Designing a minibinder for a DUF3168 domain-containing protein

The site on this Bacillaceae protein poses a mixed chemical problem. A helix carrying both charged and hydrophobic side chains lies beside a strand with backbone groups available for hydrogen bonding. A binder has to cover the nonpolar surface while finding partners for the polar groups it buries.

Target sequence: MKRTSLWSLQQALYERLMSDNLLNKKITGVFDEVIEGTPYPYVTIGEPTVLPFETKTSFGEEVAIVLHCWSQYPGKKEAFEILNLILGAITKSPLVITGGFSLLKTELEQMTVIIDIDDVTRHGIIRLKFYINN

Starting 93-residue binder: NWDDLSDDEEEFLDRILNIRLRIDDDGNLQLVITFEDEDDDDEEIVLDFDDEDASLAVLAGAFGGAAYDFLLDLLRAAFDLYQQQRRRRHHHQ

Predicted structure:
């Protein structure tokens, strides 16, 4: 089975978000699965997407990860604030990944805040791409 | 500071539909903010970077503590452009 950077990146990302003081002062937690009744606001890590890429000298992976925040502040301010803190936590210093992988580049692709069907919950979404060389 | 946003700034944030990256015809990085204007029409505000170095510095976390101000600074710049567009429309009426 071909080894991928996915697990190493996910662990590094989770550890960075859980350890960031500024983010964690604002949220109740970072989760990969949310149980009913989890107090707002919080962050979840979405399912990653992996695409291989090839350079002239090496093979690597492009990993897209979507992170989510969930807020019930009336308006989009709190959700945007949390997306800003997520971005800050991830970009303040290079992520340290293991397993023999090297993180080449991190890109911000997109941010949005959606009002959920309940008209109360604001769902913040940030999409990041990570380019990883083996 | 996010707590210091005016009511007008918060209303602008509430109109934002999407923020994404784009490369212009000259190869320069742009941030594109799509928002809903007062008539519920989609409009865009474009923030230009002069080259890729500004984008790389933000994404690489070269700012240290300043990395946590990126989106707020971006949104305040977008708000200024938003207000400028509104003033131009009103002056033509």
């Amino acid at each position: 089975m071909k080894r991928t950077s996915l697990w190493s990146l996910q662990q590094a990302l989770y550890e960075r978000l859980m350890s960031d003081n500024l983010l964690n002062k604002k949220i109740t937690g970072v989760f990969d699965e949310v149980i009913e009744g989890t107090p707002y606001p919080y962050v979840t890590i979405g399912e990653p997407t992996v695409l291989p890429f090839e350079t002239k000298t090496s093979f690597g992976e492009e990993v897209a990860i979507v992170l989510h925040c969930w807020s019930q502040y009336p308006g989009k301010k709190e959700a945007f604030e949390i997306l800003n803190l997520i971005l800050g936590a991830i970009t303040k210093s290079p992520l340290v990944i293991t397993g023999g992988f090297s993180l080449l580049k991190t890109e911000l692709e997109q941010m949005t805040v959606i009002i959920d069907i309940d008209d109360v919950t604001r769902h913040g979404i940030i999409r990041l791409k990570f380019y990883i060389n083996n | 500071n996010w707590d210091d946003l005016s009511d007008d700034e918060e209303e602008f944030l509430d109109r934002i539909l999407n923020i994404r990256l784009r490369i212009d015809d000259d190869g320069n990085l742009q941030l594109v903010i799509t928002f809903e204007d007062e008539d519920d029409d989609d409009e865009e505000i474009v923030l230009d970077f002069d080259d890729e170095d500004a984008s790389l510095a933000v994404l690489a976390g070269a700012f240290g503590g300043a990395a946590y101000d990126f989106l707020l600074d971006l949104l305040r710049a977008a708000f200024d452009l938003y207000q400028q567009q509104r003033r131009r429309r009103h002056h033509h009426q």

All structures and outcomes here are computed, with binding predicted from a model's assessment of the interface rather than measured.

In the starting complex, the binder's first strand pairs with the target strand around Met111, while its N-terminal region and third helix meet the target helix around Phe80 and Asn84. Each variant mutates the current lead, initially this starting binder, and is compared with it.

1. I19K is predicted to be strongly deleterious. In the binder's first strand, lysine keeps isoleucine's packing on target Phe80 and Met111 and its backbone bond to Met111, but the neighbouring bond from binder Leu21 to target Glu109 is lost. The likely cost is a charge placed in a hydrophobic patch.

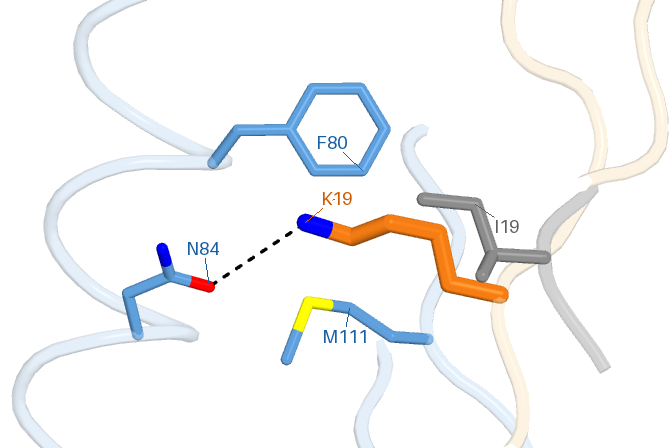
I19K near target Phe80, Asn84 and Met111, with the old side chain gray, the new one orange and target residues blue. In every panel, a dashed line is a polar contact in that particular model; the discussion ignores those that don't recur across predictions.

2. N18S/L21W/L59Q ranks about level with the current lead. On the binder strand, Ser18 gives up the hydrogen bond to target Gln110, while Trp21 extends the packing from target Leu108 to Glu109 and Met111. In the second helix, Gln59 loses contact with target Glu107. Gains and losses may cancel, or each may be small.

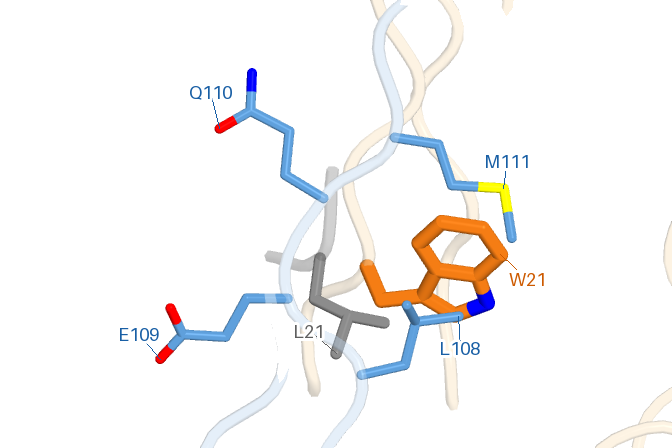
L21W beside target Leu108, Glu109, Gln110 and Met111.

3. L21W/A67Y/Y68N is predicted to be neutral. Binder Trp21 packs on target Leu108 and Glu109, and Tyr67, in the third helix, on target Thr91. Asn68 sheds the old tyrosine's broad packing and its hydrogen bonds to target Asp20 and Lys92, keeping only a backbone bond to Asn84. Either the new aromatics compensate or that tyrosine contributes little.

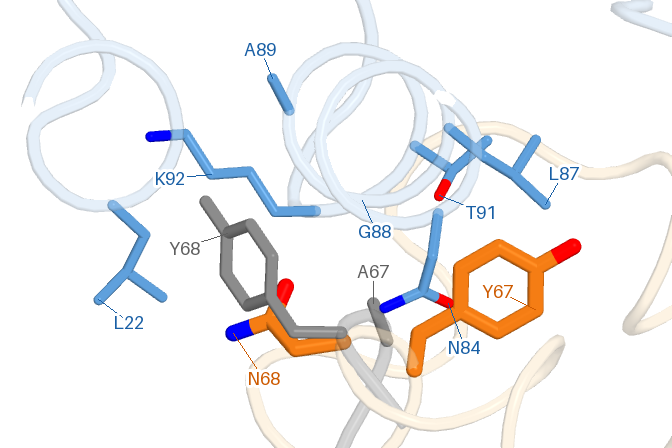
Y68N and A67Y near target Asn84, Gly88, Thr91 and Lys92.

4. Y68Q leaves the ranking essentially unchanged. Glutamine retains just the packing on target Leu22 and the backbone bond to Asn84, to which binder Phe70 now also bonds. This single mutation suggests that the tyrosine is dispensable despite its large footprint.

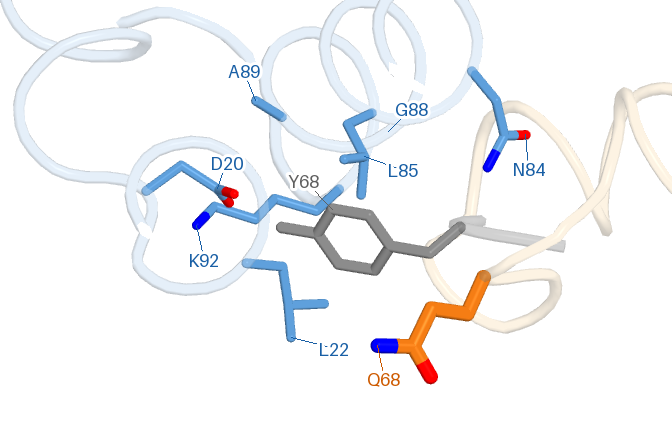
Y68Q among target Asp20, Leu22, Asn84 and Lys92.

5. For D3E, the prediction is neutral. The aspartate, in the binder's N-terminal loop, only grazes target Lys77, and the longer glutamate finds no lasting partner.

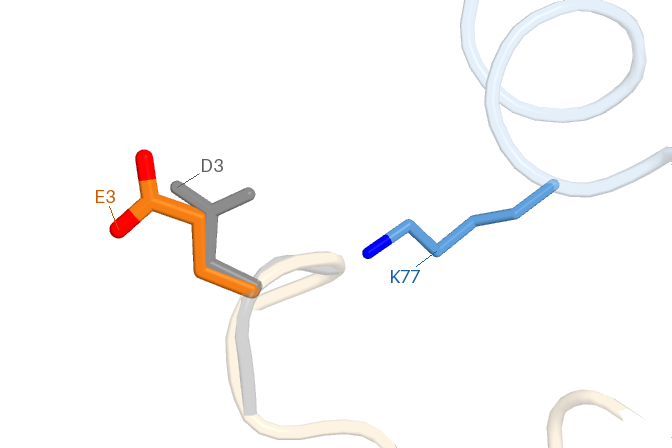
D3E near target Lys77.

6. L71P ranks lower. Proline in the binder's third helix still touches target Asn84 and Met111, but loses leucine's packing on Phe80 and backbone bond to Asn84. Proline has no amide hydrogen and may distort the helix, which could explain why contacts also loosen along the binder strand.

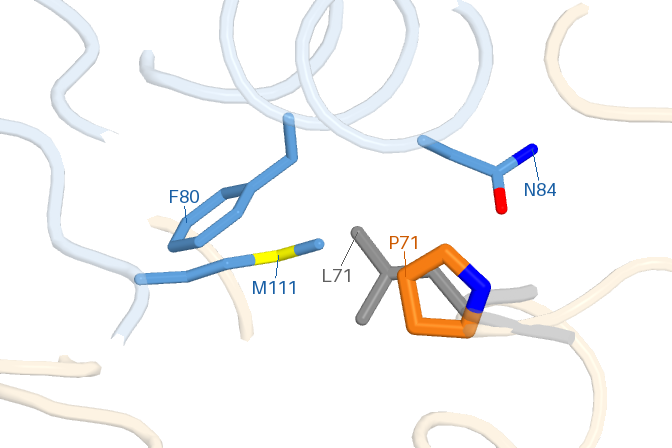
L71P facing target Phe80, Asn84 and Met111.

7. W2H is predicted to be severely deleterious. The tryptophan in the binder's N-terminal loop lies across target Phe80, Glu81 and Asn84, whereas histidine holds no steady contact. The pose shifts and the binder's third helix loses contacts too, suggesting that the large indole anchors the arrangement.

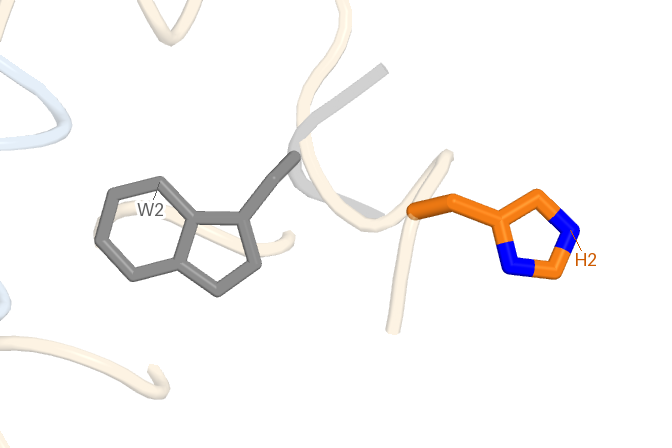
W2H, with the earlier binder laid onto the variant's pose and no target residue close enough to draw.

8. D3V/L17E/N18G ranks far lower. Previously, binder Asp3 brushed target Lys77, the Leu17 backbone bonded to target Thr112, and Asn18 to target Gln110. The variant cannot be placed reliably, so its contacts offer no explanation. A new charge beside a flexible glycine might unsettle the strand, but no mutation can be singled out.

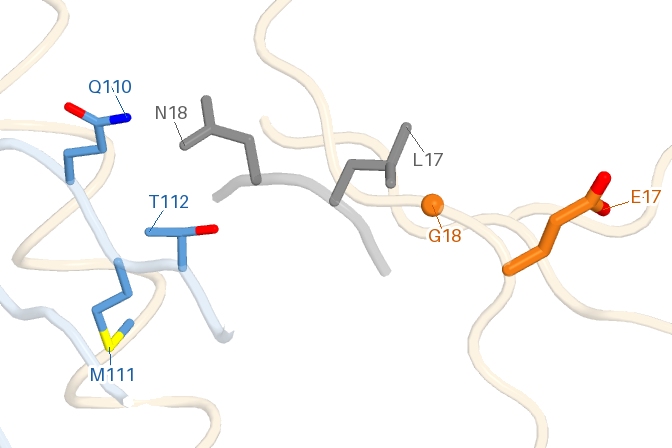
N18G and L17E, laid onto the earlier pose, near target Gln110, Met111 and Thr112.

9. L21N is predicted to be beneficial, and the variant becomes the current lead. The leucine packed on target Leu108. Asparagine instead hydrogen-bonds to that residue's backbone and packs on Glu109, preserving the strand pairing there. A short polar side chain plausibly suits these exposed backbone groups.

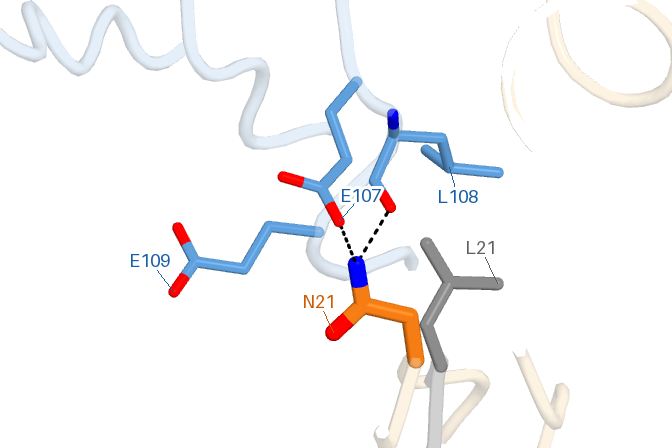
L21N beside target Glu107, Leu108 and Glu109.

10. N18Q ranks about the same. Glutamine still packs on target Gln110 but drops asparagine's hydrogen bond to it, so that bond appears to matter little.

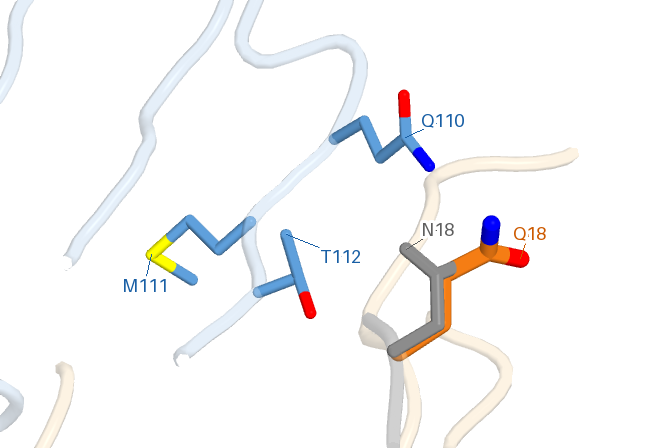
N18Q near target Gln110, Met111 and Thr112.

11. W2K/I16W/N21Q ranks much lower. Just before the binder strand, Trp16 extends the packing from target Phe80 to Met111, Thr112 and Val113. However, Lys2 leaves the target helix, and Gln21 trades its bonds to target Leu108 and Glu109 for one to Glu107. Given W2H, losing binder Trp2 is a likely cause, though the effects cannot be separated.

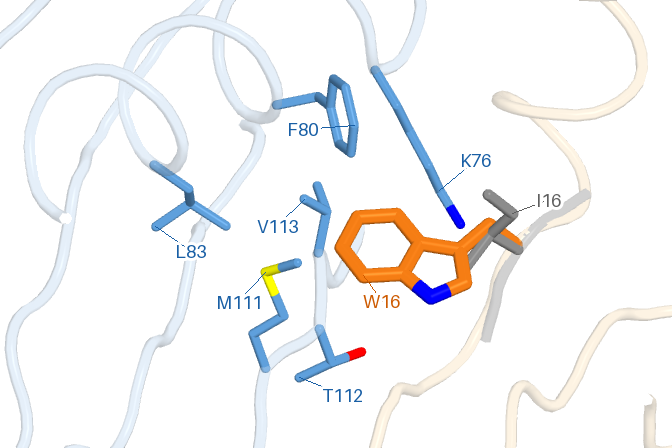
I16W among target Lys76, Phe80, Met111 and Val113.

12. L59T/Y68E/L71V comes out neutral in the prediction. Binder Thr59 loses the packing that leucine makes on target Leu108 in the current lead, and Glu68 keeps only the backbone bond to target Asn84. Val71 no longer reaches target Phe80 but, unlike proline, retains its Asn84 bond. That points to the backbone as proline's main problem.

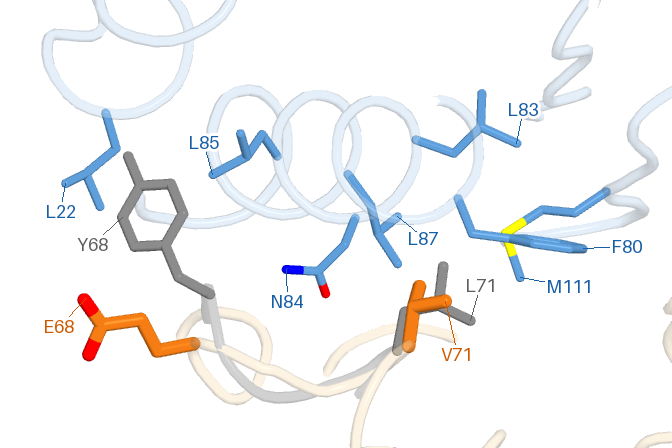
Y68E and L71V near target Leu22, Phe80, Asn84 and Met111.

13. Q30D makes no appreciable difference to the ranking. Neither residue at this position in the binder's second strand has a stable contact with the target.

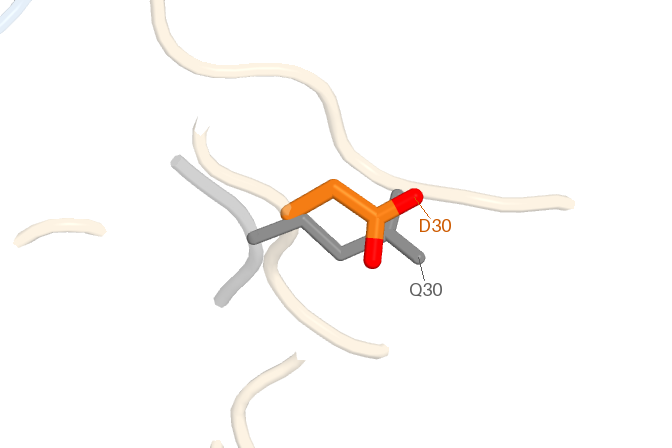
Q30D, with no target residue close enough to draw.

14. I19L is predicted to be neutral. Leucine keeps the backbone bond to target Met111, although it loses the side-chain packing there. Set against I19K, this suggests that staying nonpolar matters more than exact shape.

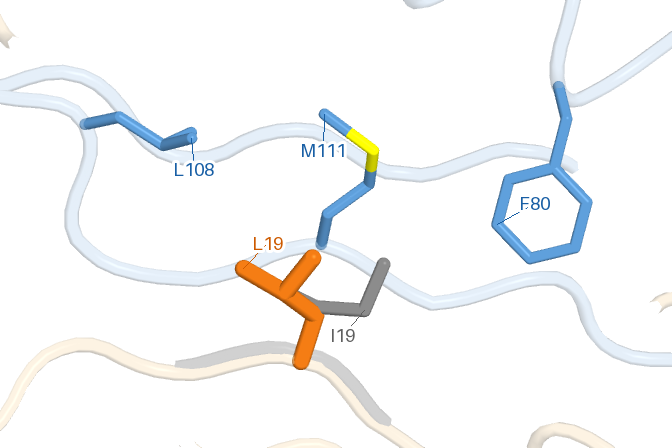
I19L near target Phe80, Leu108 and Met111.

15. L72N ranks far below the current lead. Both residues, in the binder's third helix, merely skim target Asn84, so the contacts do not explain the drop. The leucine may support the binder's own fold.

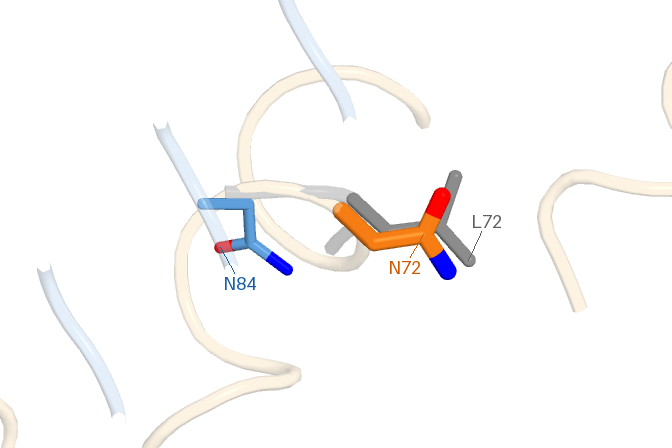
L72N near target Asn84.

16. W2H, now combined with the Asn21 already in the binder, is again predicted to be strongly deleterious. Packing on target Phe80, Glu81 and Asn84 disappears and the pose moves. The changed strand evidently cannot make up for the missing tryptophan.

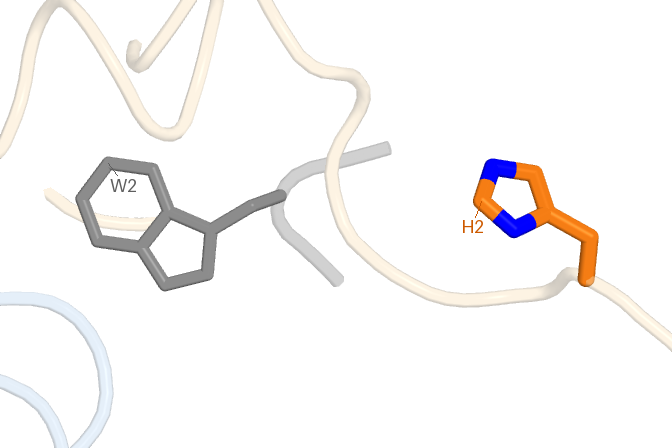
W2H, with the preceding binder laid onto the variant's pose and no target residue within drawing range.

17. N21A/A60I/Y68Q ranks higher and becomes the current lead. Binder Ala21 gives up the hydrogen bond to target Leu108 but stays paired with Glu109, while binder Ala54 gains a backbone bond to Leu108. In the second helix, Ile60 reaches target Thr91, which alanine did not. Gln68 keeps only the backbone bond to target Asn84. Since Y68Q alone was neutral earlier, the other mutations are likelier contributors, perhaps by seating the second helix more closely, but neither is isolated.

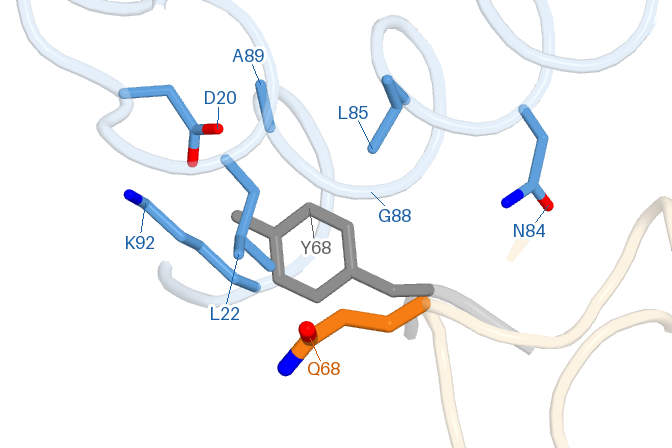
Y68Q near target Asp20, Leu22, Asn84 and Lys92.

This variant is the best overall. It carries L21A/A60I/Y68Q relative to the start, ranks far higher, and has a confidently predicted interface.

Final binder: NWDDLSDDEEEFLDRILNIRARIDDDGNLQLVITFEDEDDDDEEIVLDFDDEDASLAVLIGAFGGAAQDFLLDLLRAAFDLYQQQRRRRHHHQ

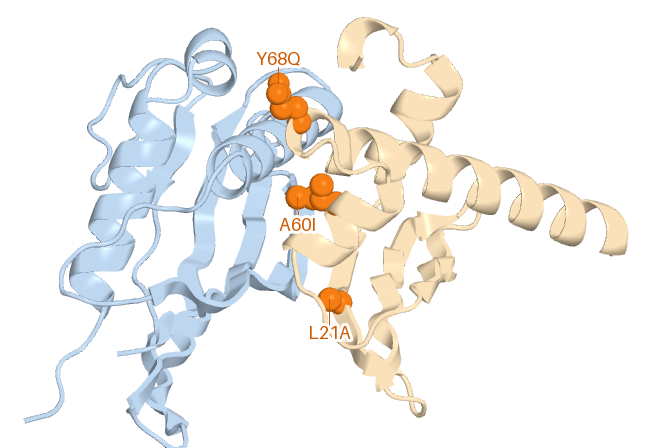
The final complex, with the target pale blue, the binder pale orange and side chains that differ from the start as orange spheres.

On this target, the predictions favor hydrophobic cover for Phe80 and Met111, together with backbone pairing along the target strand. In the binder, that means tryptophan at position 2, isoleucine or leucine at 19, and an aliphatic residue at 71 that preserves the backbone bond to target Asn84. Binder position 21 is small, alanine or asparagine, in both improved designs.

The final model also places binder Leu56, Leu59 and Ile60 on the patch formed by target Leu87, Thr91 and Leu108. Binder Glu10 and Asp53 form salt bridges with target Lys77 and Lys105, respectively, though neither was tested by mutation. Binder position 68 needs no aromatic ring, and positions 3, 18 and 30 accept modest polar changes.

The predictions argue against replacing binder Trp2 or putting lysine at 19, proline at 71 or asparagine at 72. They also caution against combining a charge at 17 with glycine at 18, although that pair was only seen alongside D3V.